Designing a minibinder against a DUF3887 domain-containing protein

This site on the DUF3887 domain-containing protein poses a mixed chemical problem. Its helices and strands expose leucines, valines and other nonpolar side chains alongside several arginines, so a binder has to cover a greasy surface while leaving charged and polar groups with either water or a partner.

Target sequence: MTRHDRQETVDTGEHDPLTEVIAAHDALRAADRRLHRAVRAARSAGETWEVIGETLGITRQAAYQRFGRAGERSDTGLAPLPDAADRSVRILVDLTEGRWPAVVSRFSPRMAGAVDATRLAAVWAELTDSIGRYEGIGTTFVRRIGRHTVVDVAVRCEAGDATLRVAYDDGGAIAGLLVLPVAQT

Starting minibinder: MYTKEDLEELFGSYFDTKYYEVKPETENDDGEAIVFLKGTNKDGKIIYLELFVFDKEEYELLKELIKDN

Predicted complex (target, then binder):
């Protein structure tokens, strides 16, 4: 059976490449949540971490680290933070409204030690002086990079565009906060 | 631990910008580096918003990637 005739029509019957990327990512996240629930059920039934590890082809320690952290963290440990996009949009709104302590309150302890509300305000003022006031928000993009959930928020400003990038640790605290220039508008 | 590919995804736009500068601010007893980023936009105005905490090996990889720009 050949599919070339359908692919050469005006409509191939397949989704846009970005649509399929989103769908595959969502399926992967759903499978990960299902796996976490299954491991918790096995633990509740009395199975050891050693047996769970053997079942998954990983060590006991790896099984515990992935699934046995504090219960809340196990549910979000290796998957992107579930509401990271919404959190990052709220951070952008707080920045545009000058609510520096609210943003800093979400920093990891180490990040809060390096960047306080005064420094955050100064950095935002330098951005505003550079590309103008915030005018609007575009799309968000959420993915896992290494040990962090990373969100890019498109930001439109008077004299240019930027990306707000927020990195979250597994506990949901902000471990990185960047404003990246956009090469073109 | 971040790989080279992870660091390129996180910071690659800085590597392509002639006027960007990545500086360590501190190194702690656990070998972590606190990194502040400073750069310019296309109009030459300074934009930065800081901070990542890296382990020592990640920070050394970042420095190598910046030198290769």

All structures and binding outcomes here are computed, with nothing measured at the bench. Each variant is built on the best design so far, called the reference, and compared with it. Changes are always in the 69-residue binder, and residues numbered above 69 always belong to the target.

1. Think of V53E as a predicted upgrade to binding. The valine, on binder strand 4, simply rests against target R110. Glutamate keeps that packing and adds a salt bridge to R110, a hydrogen bond to S108, packing on M111 and A175, and backbone hydrogen bonds involving R147 and A175. The gain probably comes from giving an arginine and a serine a complementary partner while tying down the strand. V53E is carried forward.

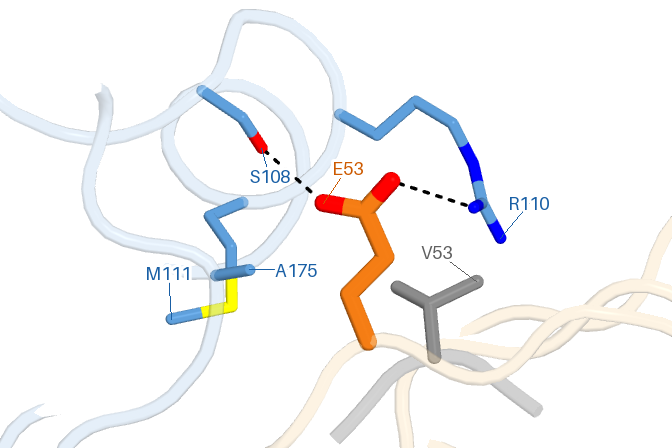
V53E with target S108, R110, M111 and A175, showing the old side chain in gray, the new one in orange and target residues in blue. In every panel, a dashed line is a polar contact in that particular model; only those that persist from model to model count as bonds in the text.

2. The E50M variant looks like a better binder than the reference in the prediction. On strand 4, the glutamate only grazes target L177 and L178, whereas methionine settles against L178. A flexible nonpolar chain likely suits these leucines better than a carboxylate, which is costly to take out of water. Binder E58 loses its packing on R147, but E50M stays.

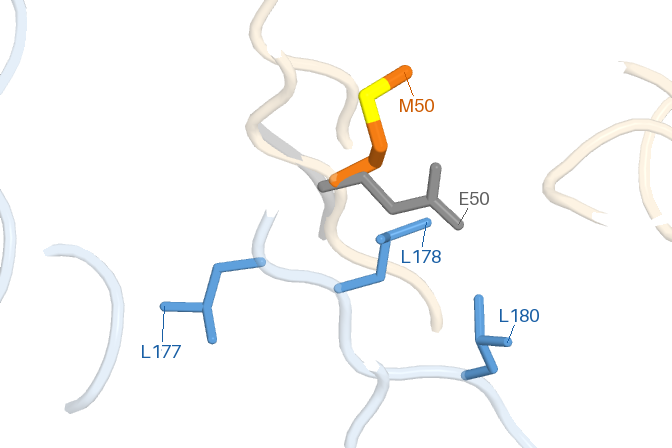
E50M beside target L177, L178 and L180.

3. For the F52Q variant, the predicted binding affinity declines. The phenylalanine on strand 4 lies against target H148, A167, G176 and L178, and glutamine keeps only G176. Binder Y2 also loses its hydrogen bond to the I145 backbone. Giving up the ring's broad packing is the likely cost, despite a new salt bridge from binder E53 to R147. The reference keeps F52.

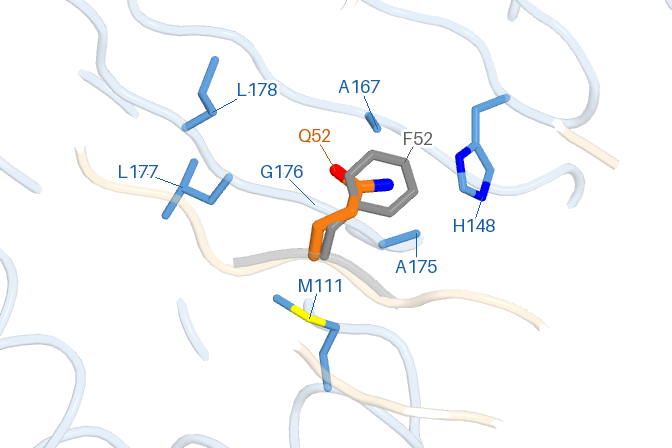
F52Q among target residues including H148, A167, G176 and L178.

4. As for I47V+L51I, the binder is predicted to end up binding better. Both positions are on strand 4. Position 47 trades packing on target P181 for light contact with L127, V179, L180 and P181. Position 51 keeps its packing on M111 and V115 and its backbone hydrogen bond with L177, while binder F36 gains V115. These small shifts do not clearly explain the gain, and neither change can be credited alone. Both are kept.

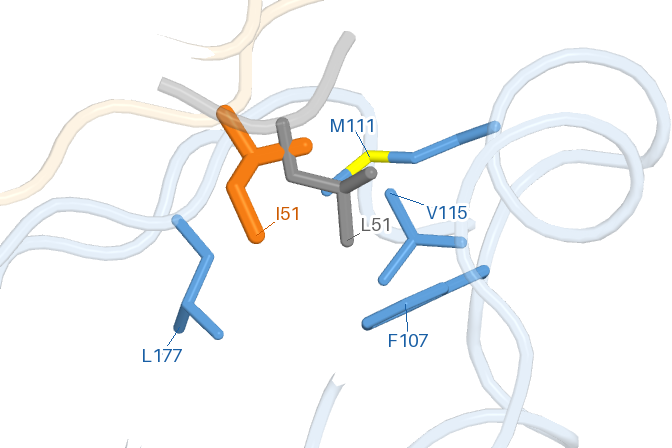
L51I with target F107, M111, V115 and L177.

5. Following F52Q, now made on the updated reference, this binder is predicted to bind the target far more weakly. Glutamine again holds only G176, giving up H148, A167 and L178, and this time the pose shifts. Binder L10 and F11 gain packing, but F36 leaves V115 and L49 leaves L127. That suggests the ring helps seat this version of the binder. The change is dropped.

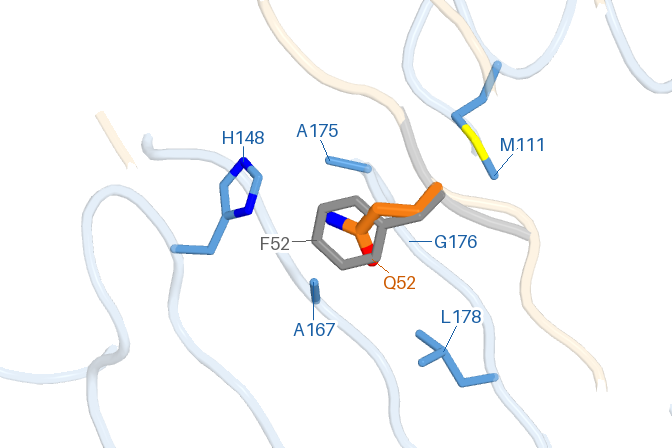
F52Q near target H148, A167, G176 and L178, with the old binder laid onto the new pose.

6. Think of A33D as a large downgrade to predicted binding. The alanine, on strand 3, only brushes target R110, and aspartate makes no steady target contact. Binder Y2 loses its hydrogen bond to I145 while L10 and F11 gain packing, which hardly accounts for so big a drop. Aspartate is a poor strand former and may unsettle the binder's own fold, though that is an inference. A33 stays.

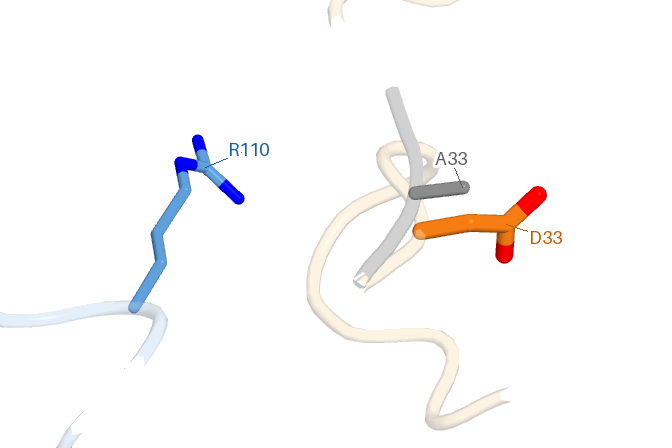
A33D and target R110.

7. The E32Y variant, as modelled, looks like a worse binder than the reference. Tyrosine on strand 3 packs against target R110, which the glutamate scarcely reaches. Other contacts appear too, but binder F36 loses V123, L49 loses L127, and D55 loses its salt bridge to R147. Those losses, or the removal of a negative charge near arginines, may outweigh the new packing. The change is not kept.

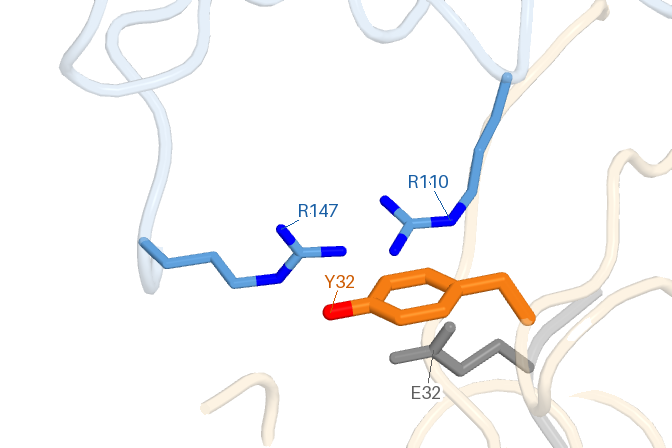
E32Y with target R110 and R147.

8. For the E25K+E53W variant, the computed binding affinity declines sharply. Lysine on strand 2 gives up the salt bridge to target R119 and merely skims A114. Tryptophan lies against R110 and R147 and retains the backbone bond with A175, but loses the R110 salt bridge and the S108 hydrogen bond. Removing two acids that face arginines is a plausible cause, although their shares cannot be separated. Both changes are discarded.

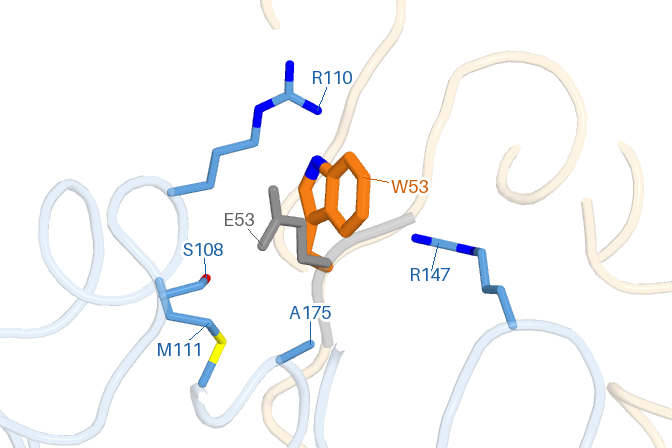
E53W with target S108, R110, M111, R147 and A175.

9. As for F11M+F36I, the binder ends up binding better in the prediction. On helix 1, methionine stays in loose contact with target R165 and L180 and now brushes L178. On strand 3, isoleucine covers V115, R119 and V123, just as phenylalanine does. Nearby packing rearranges: binder Y2 gains R147, L10 gains L178 and T26 gains A114, while I51 loses V115 and F52 loses A167 and L178. The pair may allow a better overall fit, and both changes join the reference.

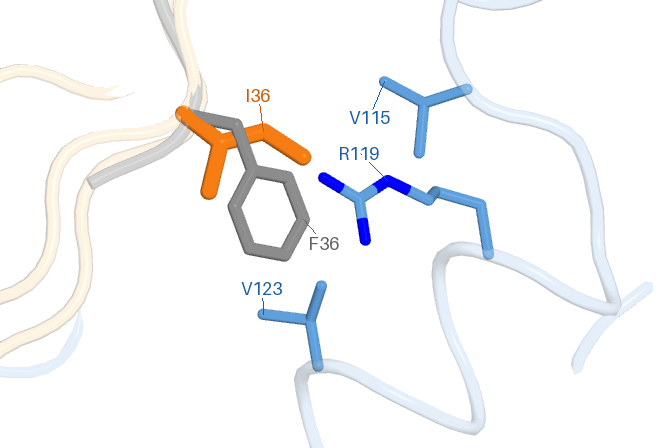
F36I with target V115, R119 and V123, the old binder laid onto the new pose.

10. Following D16I+L49Y, this binder is expected to bind about as strongly as before. Loop position 16 has no steady target contact with either residue. On strand 4, tyrosine keeps the leucine's packing on target V123 and its backbone hydrogen bond with V179, and also reaches L127. Packing elsewhere is both gained and lost, perhaps cancelling out. Neither change is kept.

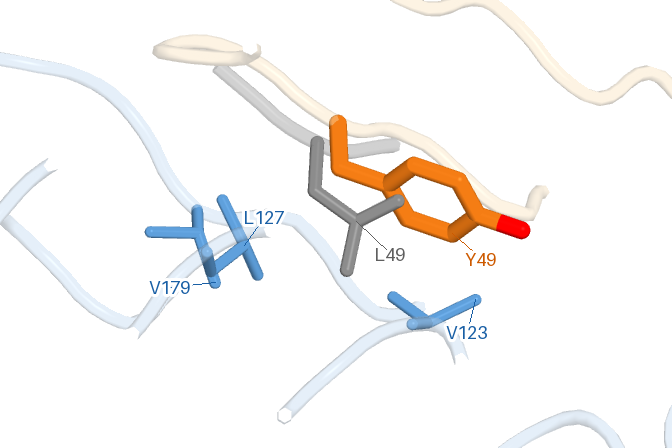
L49Y with target V123, L127 and V179.

11. Think of D43V+L49V as neutral for predicted binding. Loop position 43 makes no lasting contact with the target before or after. Valine at 49 meets target V123 and L127 and preserves the backbone bond with V179. Since a larger and a smaller side chain both fit here, backbone pairing may matter more than exact size. The reference is unchanged.

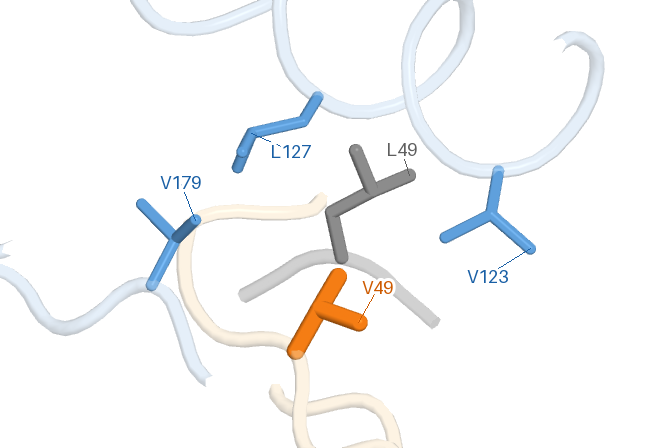
L49V with target V123, L127 and V179.

12. The I34V+Y48N variant looks, by prediction, like neither a better nor a worse binder than the reference. Valine on strand 3 covers target R110, M111 and A114 as isoleucine does. Asparagine on strand 4 holds L180 but lets go of P181. Binder F54 gains a backbone hydrogen bond to R110, while E53 comes close to the like-charged D169. Most of the packing survives, which may explain the tie. Neither change is adopted.

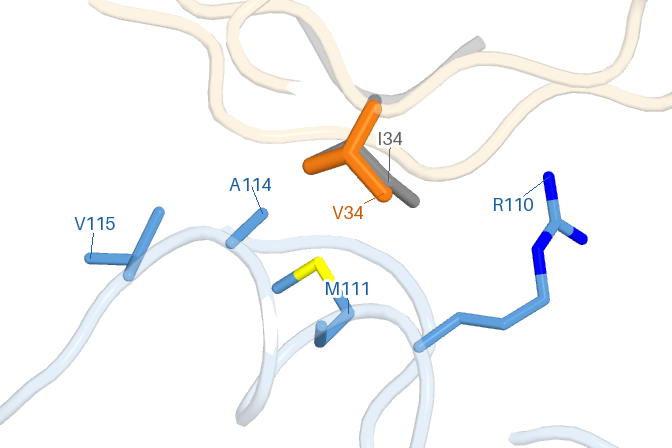
I34V with target R110, M111, A114 and V115.

13. For the D55S variant, the predicted binding affinity holds steady. In this reference the loop aspartate has only a glancing contact with target R147, as does serine, so there is probably little to lose by removing its charge. Binder L10 slips off L178 without an evident penalty. D55 remains.

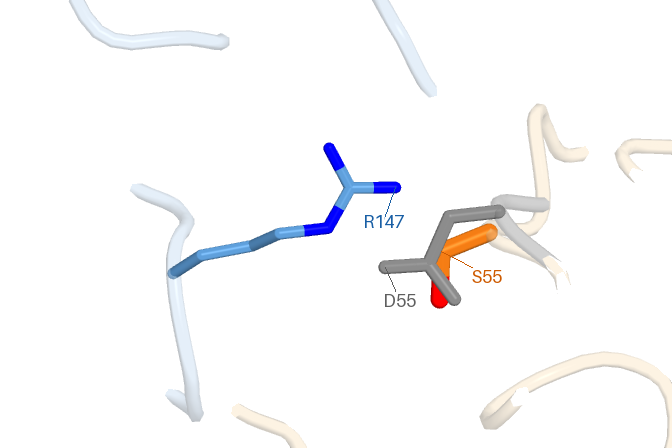
D55S and target R147.

14. As for F52K, the modelled binder ends up binding about as well as before. Lysine keeps target G176, loses H148 and puts a positive charge near R147. Why would that be tolerated when glutamine was not? Since variant 9, F52 no longer packs against A167 or L178, so the ring may have less to lose. Lysine and glutamine are tried on different references, however, so side chain and context cannot be disentangled. F52 stays.

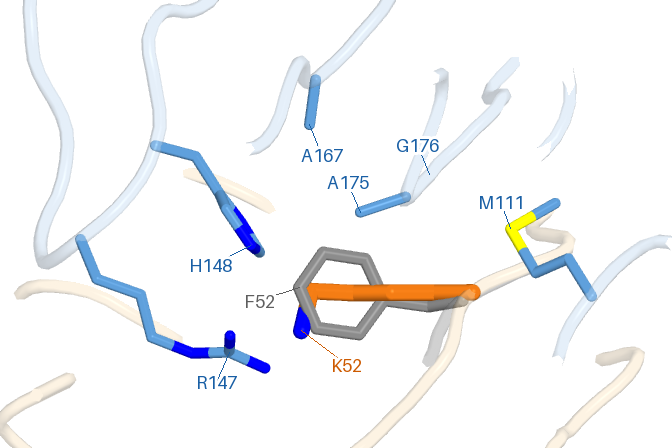
F52K among target residues including R147, H148, A167 and G176.

15. Following F15Y, this binder is predicted to bind about as strongly as before. Neither ring makes steady contact with the target from this loop, so the added hydroxyl presumably has no reliable partner there. The change is not carried forward.

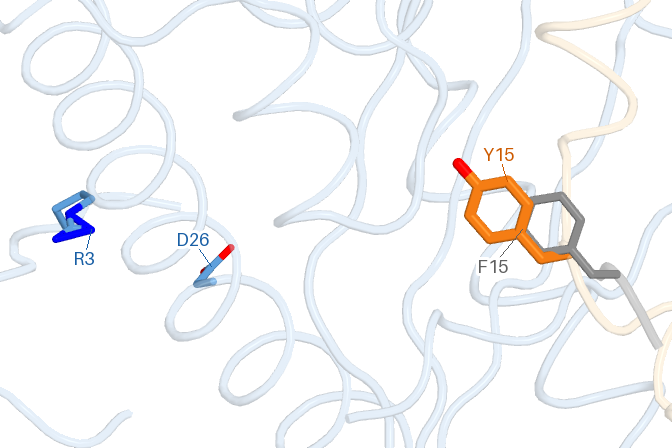
F15Y with target R3 and D26.

The best design overall is variant 9, which carries F11M+F36I+I47V+E50M+L51I+V53E. It is predicted to bind far better than the starting design, and its interface is modelled with confidence.

Final sequence: MYTKEDLEELMGSYFDTKYYEVKPETENDDGEAIVILKGTNKDGKIVYLMIFEFDKEEYELLKELIKDN

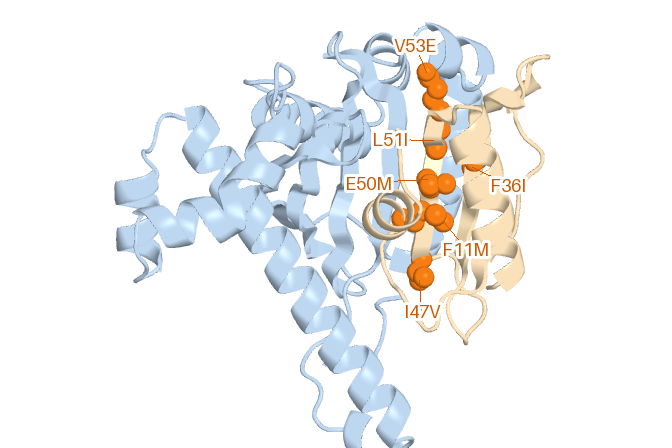
The final complex, with the target in pale blue, the binder in pale orange and side chains that differ from the start as orange spheres.

So what does this target want? The predictions favor a binder strand whose backbone pairs with target V179, L177 and A175, here through positions 49, 51 and 53. They favor glutamate at 53, facing S108 and R110, and a nonpolar side chain such as methionine at 50, against L178. These are the two gains shown by single changes. Aliphatic residues at 34, 36, 49 and 51 cover the helical surface around M111, A114, V115 and V123, with some latitude in size at 34 and 49. Binder Y2 and L10 add packing around I145, H148 and V150, and salt bridges join binder E25 to R119, K38 to E126 and E58 to R147.

The predictions disfavor aspartate at 33, tyrosine at 32, and replacing the acids at 25 and 53 together with lysine and tryptophan. They also disfavor glutamine at 52 where phenylalanine reaches A167 and L178, so check what that ring touches in the current model before replacing it. Changes at loop positions 15, 16, 43 and 55, which have little or no target contact, bring no predicted benefit in the variants tried.